The target is the pEK499-p136 HEPN domain-containing protein from the Chryseobacterium group, or possibly one domain of it: MSYYTQQEYDFVQRTKIILEQYQKLKISANEKYEITLLINCFTGLLILPQQYWFDNLPNEIISEKEWGIKTEYINIIAGNNKSVKEIVRHLRNSVAHYKFEVFENQKKEIKSIKFKDYTTNGVITFEGEVPVKNLNIFLNKFSNWFLEEMKK

The starting binder is a 65-residue minibinder: SDKKRRRELLRRRFFSAWESFDKPIIPILRRIQSGGGDREKAIKKFRKATAKFHKELILFIKLFD

Predicted structure:
């Protein structure tokens, strides 16, 4: 195992802990914790690990039960390939190019995040809107999968 | 290649910045959860630390490509 693999493992493990503690905060809407932490966590988990880890993601159709994401959240996906691997690839591209938007409810609580991906010519290849609750489930499932993959 | 080496150097710099963020942020989150008398001060520290790290993350993303 290389020095970088240990750093990636430590990063994923500690990010999972931060996300868990973030979700446990019992605070009012006007004391809501920073959206910036959530953005840091999902961006980091999707961007920082080396690409070859993501090649091992399963080709199964994504589901709420296993991954927190319903196929109904996906409005556009090129090739109609709703596998876990393909969706995560689009999510990774989306965050790498800052092609995502945060939506709030009337109380200024974060409701959902919309992710978009494009070809180099600007043609849209992915659009999906994930409720924050489901995004948190996805990040937990994804980080657990990643930690198990790194132990192999 | 020079691109591969540049990306590796940037990843090393990012991991170092992340470790500097990670160590203090977990105790801050625990203090916020416990709800003691300094909760507002801890929330302010949390917001400042996350905003600071966000700038490091954005820089990493921009330079990695």
């Amino acid at each position: 195992m290389s020095y970088y693999t240990q750093q990636e493992y430590d990063f994923v493990q500690r990010t999972k802990i931060i996300l868990e503690q973030y979700q446990k905060l019992k605070i009012s809407a006007n004391e809501k914790y920073e959206i910036t932490l959530l953005i840091n966590c999902f961006t980091g988990l999707l961007i920082l690990p080396q690409q070859y880890w993501f090649d091992n993601l399963p080709n199964e159709i994504i589901s709420e039960k296993e991954w927190g994401i319903k196929t109904e959240y996906i409005n556009i996906i090129a090739g109609n390939n709703k596998s876990v691997k393909e969706i995560v690839r689009h999510l990774r591209n989306s965050v790498a190019h800052y092609k995502f938007e945060v939506f709030e409810n009337q109380k200024k609580e974060i409701k959902s995040i919309k992710f978009k991906d494009y070809t180099t010519n600007g043609v849209i290849t992915f659009e999906g809107e994930v409720p924050v609750k489901n995004l948190n489930i996805f990040l937990n499932k994804f980080s657990n999968w990643f930690l198990e993959e790194m132990k192999k | 290649s020079d691109k591969k080496r540049r990306r590796e150097l940037l990843r090393r710099r990012f991991f170092s910045a992340w470790e500097s963020f990670d160590k203090p942020i977990i105790p801050i989150l625990r203090r916020i959860q416990s709800g003691g008398g300094d909760r507002e001060k801890a929330i302010k520290k949390f917001r400042k630390a996350t905003a600071k790290f966000h700038k490091e993350l954005i820089l990493f993303i921009k330079l990695f490509d």

The binder lays two helices across a mostly helical site. The first runs past target F11, R14, I18 and L48, and the second past target E31, E34, L37 and N40. Every structure and binding outcome here is computed, and none is measured. Each design is compared with the parent sequence, meaning the best one so far.

Binder F14, in the first helix, rests against target L48. Is F14->Y predicted to bind more strongly, more weakly or about the same?

Result: More weakly, and the model cannot place the binder reliably. Tyrosine adds only a hydroxyl, so this greasy spot may lack room for it or a partner to hydrogen-bond with.

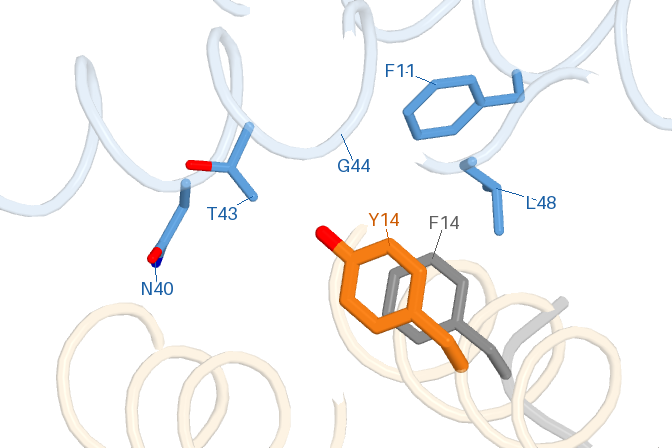
F14->Y near target F11, G44 and L48, with the old side chain gray, the new one orange and target residues blue. Only one of the repeated predictions is pictured each time, with dashes for its possible hydrogen bonds; the description keeps to bonds found in a majority of the models.

In the second helix, binder R47 forms a salt bridge with target E34 and a hydrogen bond to the backbone of target K32. Would R47->V outcompete the parent sequence?

Result: No, it is predicted to lose, with no dependable bound structure. Short, uncharged valine can supply neither interaction, which probably explains the drop.

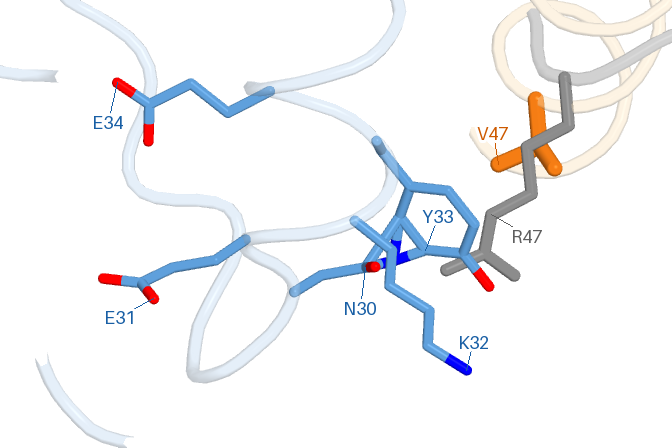
R47->V beside target K32, Y33 and E34.

Binder H54 lies against target T36 and hydrogen-bonds to target N40. Would H54->T disrupt binding?

Result: Yes, predicted binding suffers and the pose becomes uncertain. Threonine is polar too, but it may be too short to reach across to these residues.

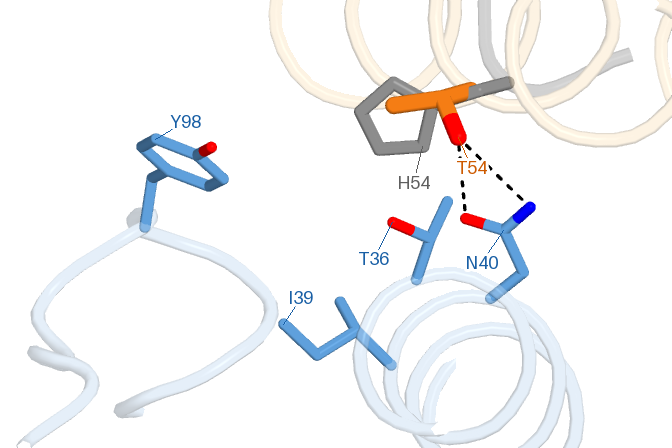
H54->T among target T36, I39, N40 and Y98.

Binder E19 has no consistent partner, while binder D22 makes a salt bridge with target R14. Is E19->Y + D22->Q going to bind worse?

Result: Yes, worse in the prediction, which settles on no clear arrangement. Removing negative charge near R14 is a likely cause, though the replacements cannot be judged separately.

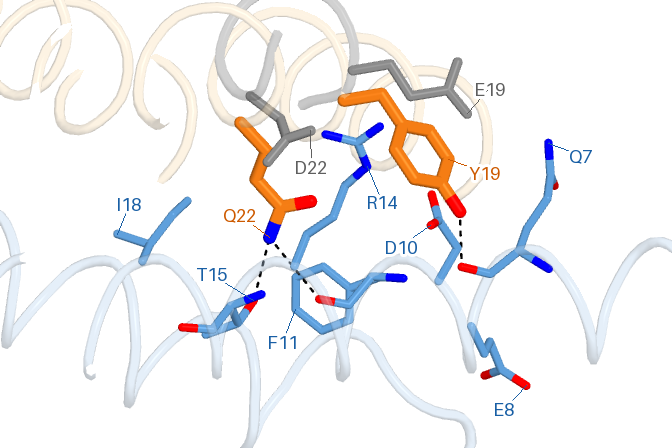
E19->Y + D22->Q near target F11, R14 and I18.

Binder H54 hydrogen-bonds to target N40, and binder L57, a turn along, touches target N40 and T43. Does H54->E + L57->R make a stronger binder, a weaker one or no difference?

Result: No real change is predicted, so the parent sequence stays. Binder E54 keeps contact with target T36 but loses the bond to N40. Binder R57 reaches target I39 and hydrogen-bonds to target N40 and Y98, so the arginine may be making up for what the histidine provided.

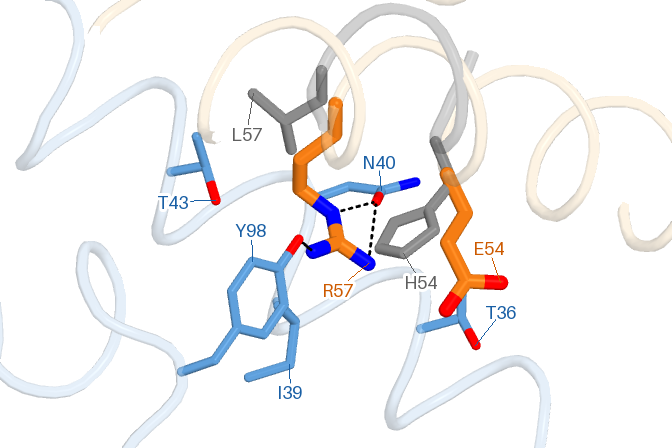
H54->E + L57->R with target T36, I39, N40, T43 and Y98.

The ring of binder F15 sits among target Q7, F11 and L48. Would F15->N beat the parent sequence?

Result: No, it is expected to lose, and its placement is unreliable. A small polar amide is probably a poor substitute for a ring that covers hydrophobic surface.

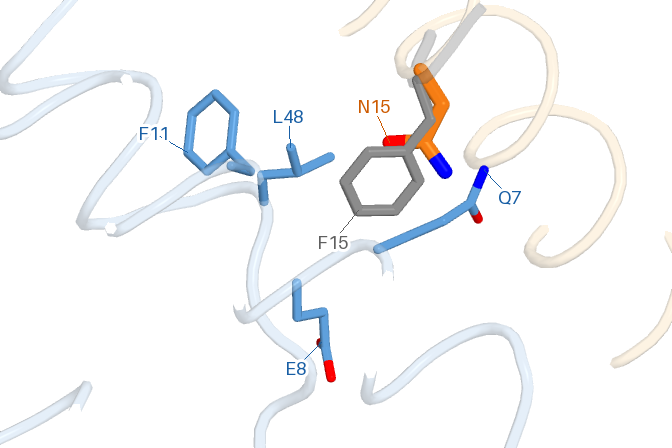
F15->N, laid onto the earlier design's pose, near target Q7, E8, F11 and L48.

Binder W18 spreads over target D10, F11 and R14. Would W18->V interfere with binding?

Result: Yes, modelled binding weakens and no convincing complex emerges. Valine keeps the hydrophobic character but little of the size, which suggests that tryptophan's broad face matters.

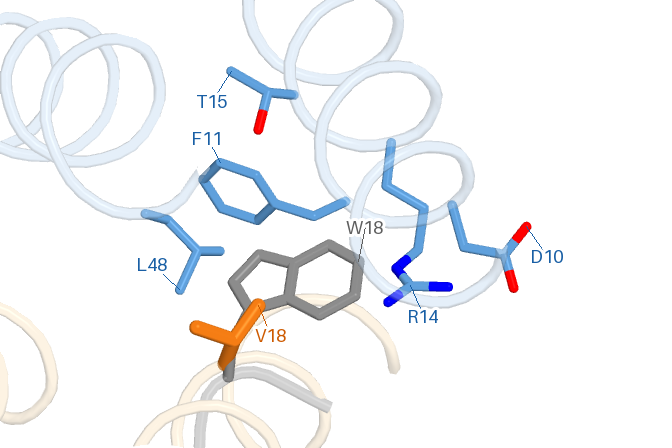
W18->V facing target D10, F11 and R14.

Binder D22 pairs with the positive charge of target R14. Does D22->H, made alone, bind worse?

Result: Yes, it is predicted to be worse, with the binder's position left in doubt. Histidine has no negative charge to offer the arginine, and this time there is no second replacement to share responsibility.

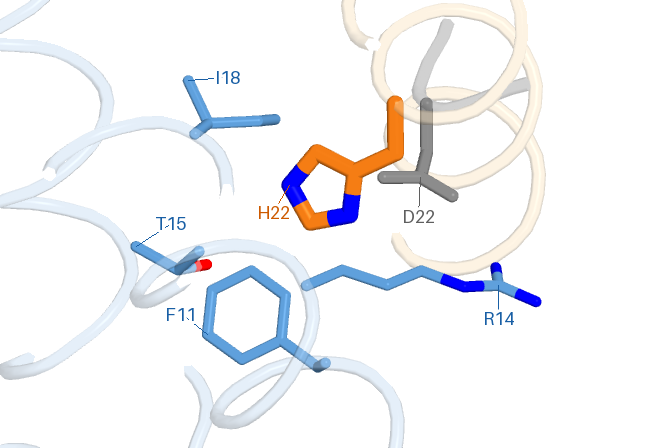
D22->H near target F11, R14, T15 and I18.

Binder I43, in the second helix, makes no lasting contact with the target. Is I43->L stronger, weaker or unchanged?

Result: Stronger in the prediction, and it becomes the parent sequence. The leucine only grazes target E31, while binder I32 gains a contact with target I27. These small changes do not clearly explain the gain. Leucine generally suits a helix better than isoleucine, which may contribute.

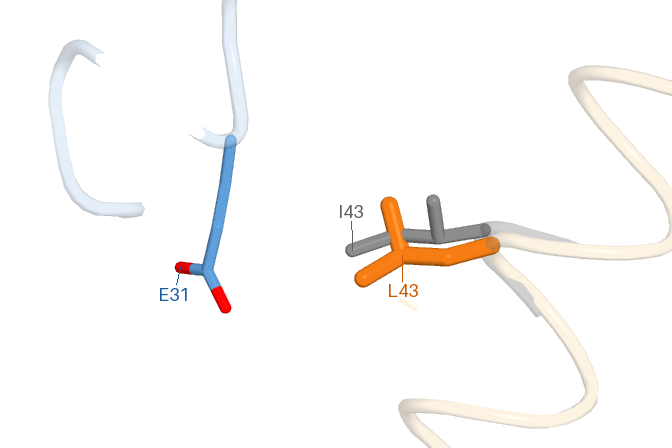
I43->L beside target E31.

Binder D22 holds its salt bridge to target R14, while binder E40 sits near a like charge, target E31. Would D22->M + E40->D outcompete the new parent sequence?

Result: No, it is predicted to lose by a wide margin, without a trustworthy pose. Position 40 stays negative, but position 22 again gives up its charge. That fits the earlier designs at 22, although a cost from E40->D cannot be excluded.

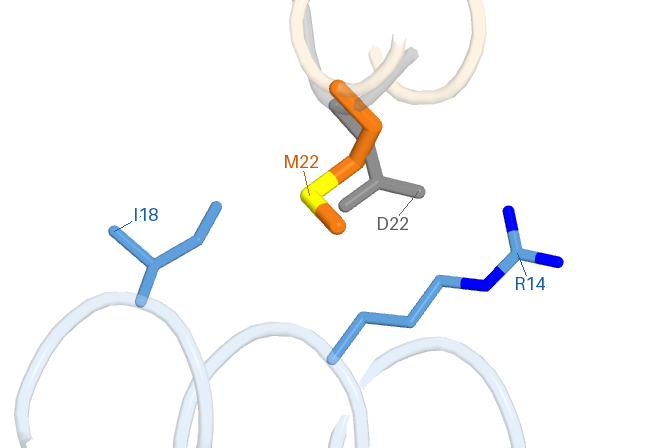
The D22->M replacement near target R14 and I18.

Binder R39 leans on target I27 and forms a salt bridge with target E31. Would R39->I disrupt binding?

Result: Yes, and the predicted loss is large. The isoleucine finds no stable partner. Contacts also shift along the first helix, where binder E19 gains a salt bridge to target R14 and binder R11 loses one to target E8. The long, positive arginine probably anchors its end of the interface.

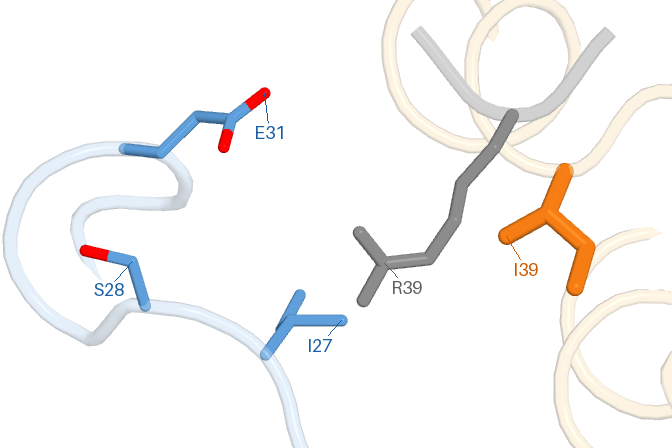
R39->I near target I27, S28 and E31.

In the current parent sequence, binder W18 covers target F11 and R14. Is W18->N going to bind worse?

Result: Yes, far worse by prediction, and the model finds no firm way to dock it. With valine and asparagine both falling short, the shared problem seems to be losing the large aromatic surface.

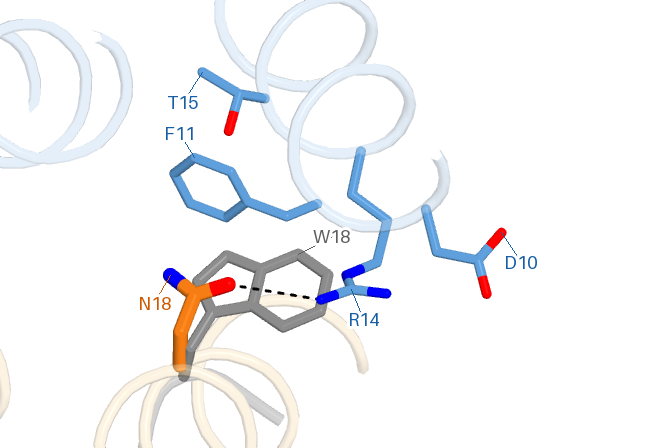
W18->N facing target D10, F11, R14 and T15.

Binder F53 rests on target N40. Does F53->M strengthen binding, weaken it or leave it alone?

Result: Predicted binding is about the same, and the replacement is not kept. Methionine just brushes N40, and the first helix trades some contacts for others. The ring seems dispensable here, at least when another sizeable hydrophobic side chain takes its place.

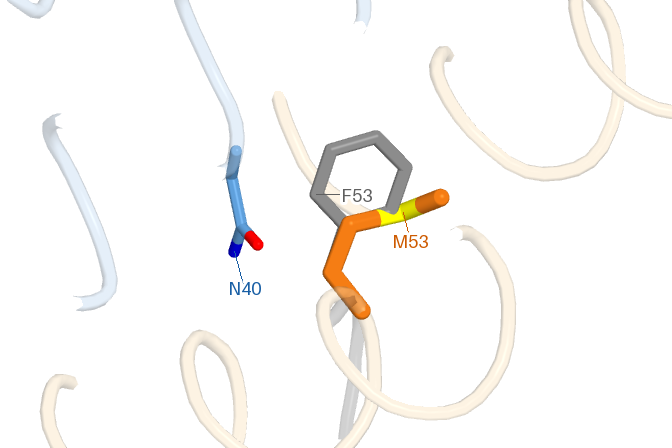
F53->M beside target N40.

Binder T50 touches target L37, and its backbone hydrogen-bonds to target N40. Would T50->Y win against the parent sequence?

Result: No, it is expected to lose badly, and the complex is no longer well defined. A backbone hydrogen bond means the helix runs close to the target here, so a bulky ring probably cannot fit.

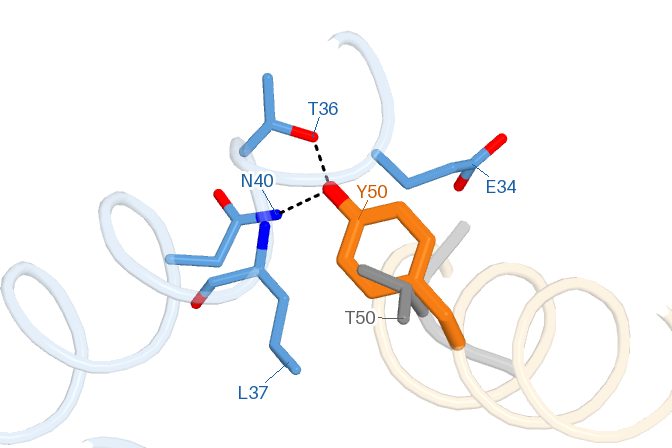
T50->Y among target E34, T36, L37 and N40.

Binder F15 now contacts target Q7 and L48, and binder F60, in the second helix, contacts target I47 and L48. Would F15->L + F60->L disrupt binding?

Result: Yes, severely, according to the prediction. Binder L15 still finds target Y4, F11 and L48, but binder L60 loses its hold on the target. Shrinking both rings may leave the patch around L48 poorly covered, though neither replacement is tested alone.

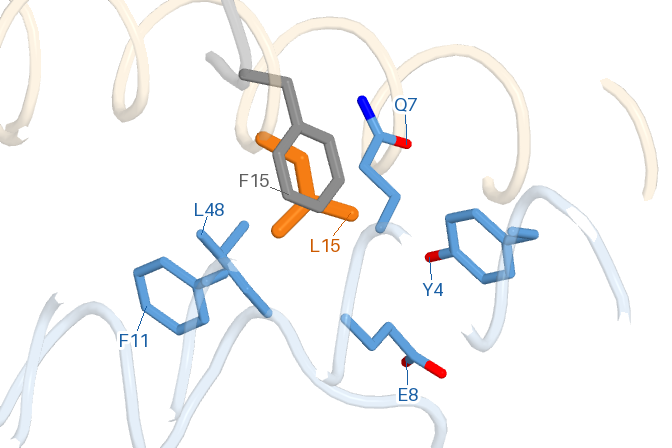
The F15->L replacement near target Y4, Q7, F11 and L48.

Binder T50 sits close against target L37 and N40. Does T50->N bind worse?

Result: No, it is predicted to bind better, and it joins I43->L in the parent sequence. Asparagine keeps the L37 contact and the backbone bond to N40 while also reaching target E34 and T36. Binder L43 settles against target E31, though binder E8 lets go of target Y4. A compact polar side chain seems to fill a space that tyrosine would overcrowd.

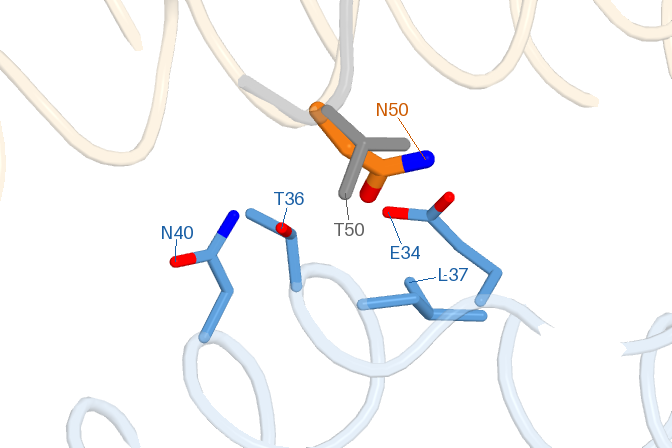
T50->N among target E34, T36, L37 and N40.

Binder F14 now touches target F11 and L48, and binder I26 lies against target I18 and Q21. Is F14->V + I26->T stronger, weaker or no different?

Result: Stronger, as modelled, and both replacements are kept. Binder V14 retains the L48 contact, binder F15 picks up target F11, and binder T26 hydrogen-bonds to target R14 and Q21. Threonine's hydroxyl plausibly suits those polar neighbors, while valine keeps position 14 hydrophobic without tyrosine's bulk. Since they arrive together, neither can claim the gain alone.

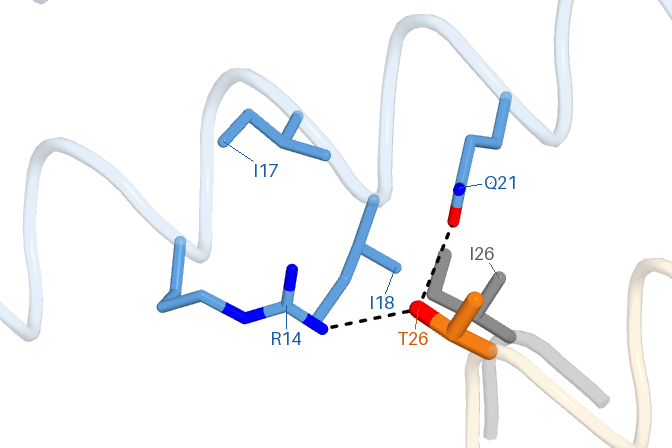
The I26->T replacement near target R14, I17, I18 and Q21.

The best design overall carries F14->V + I26->T + I43->L + T50->N. It has a confidently modelled interface and is predicted to bind far better than the starting binder.

Its sequence is: SDKKRRRELLRRRVFSAWESFDKPITPILRRIQSGGGDREKALKKFRKANAKFHKELILFIKLFD

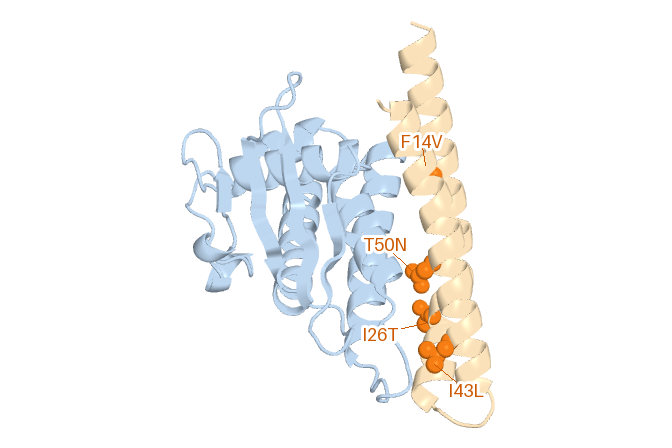
The final complex, with the target pale blue, the binder pale orange and side chains that differ from the start as orange spheres.

What does this target want from a binder? The predictions favor a hydrophobic patch with matched charges around it. On the binder's first helix, that means a broad aromatic at 18 over target F11 and R14, and a negative charge at 22 for target R14. They also favor keeping the rings at binder 15 and 60, near target F11, I47 and L48, although the evidence for 60 comes only from a paired change. Binder 14 can be a small hydrophobic residue, at least alongside a threonine at 26 that bonds to target R14 and Q21.

On the binder's second helix, the predictions favor arginines at 39 and 47 for target E31 and E34, leucine at 43 and a compact asparagine at 50. Target N40 appears to want a side-chain hydrogen bond, from binder H54 or perhaps from an arginine at 57, while binder 53 tolerates methionine. The changes to avoid are removing the charges at binder 22, 39 or 47, shrinking 18, putting a small polar residue at 15, shortening 54 to threonine on its own, and placing tyrosine at 14 or 50.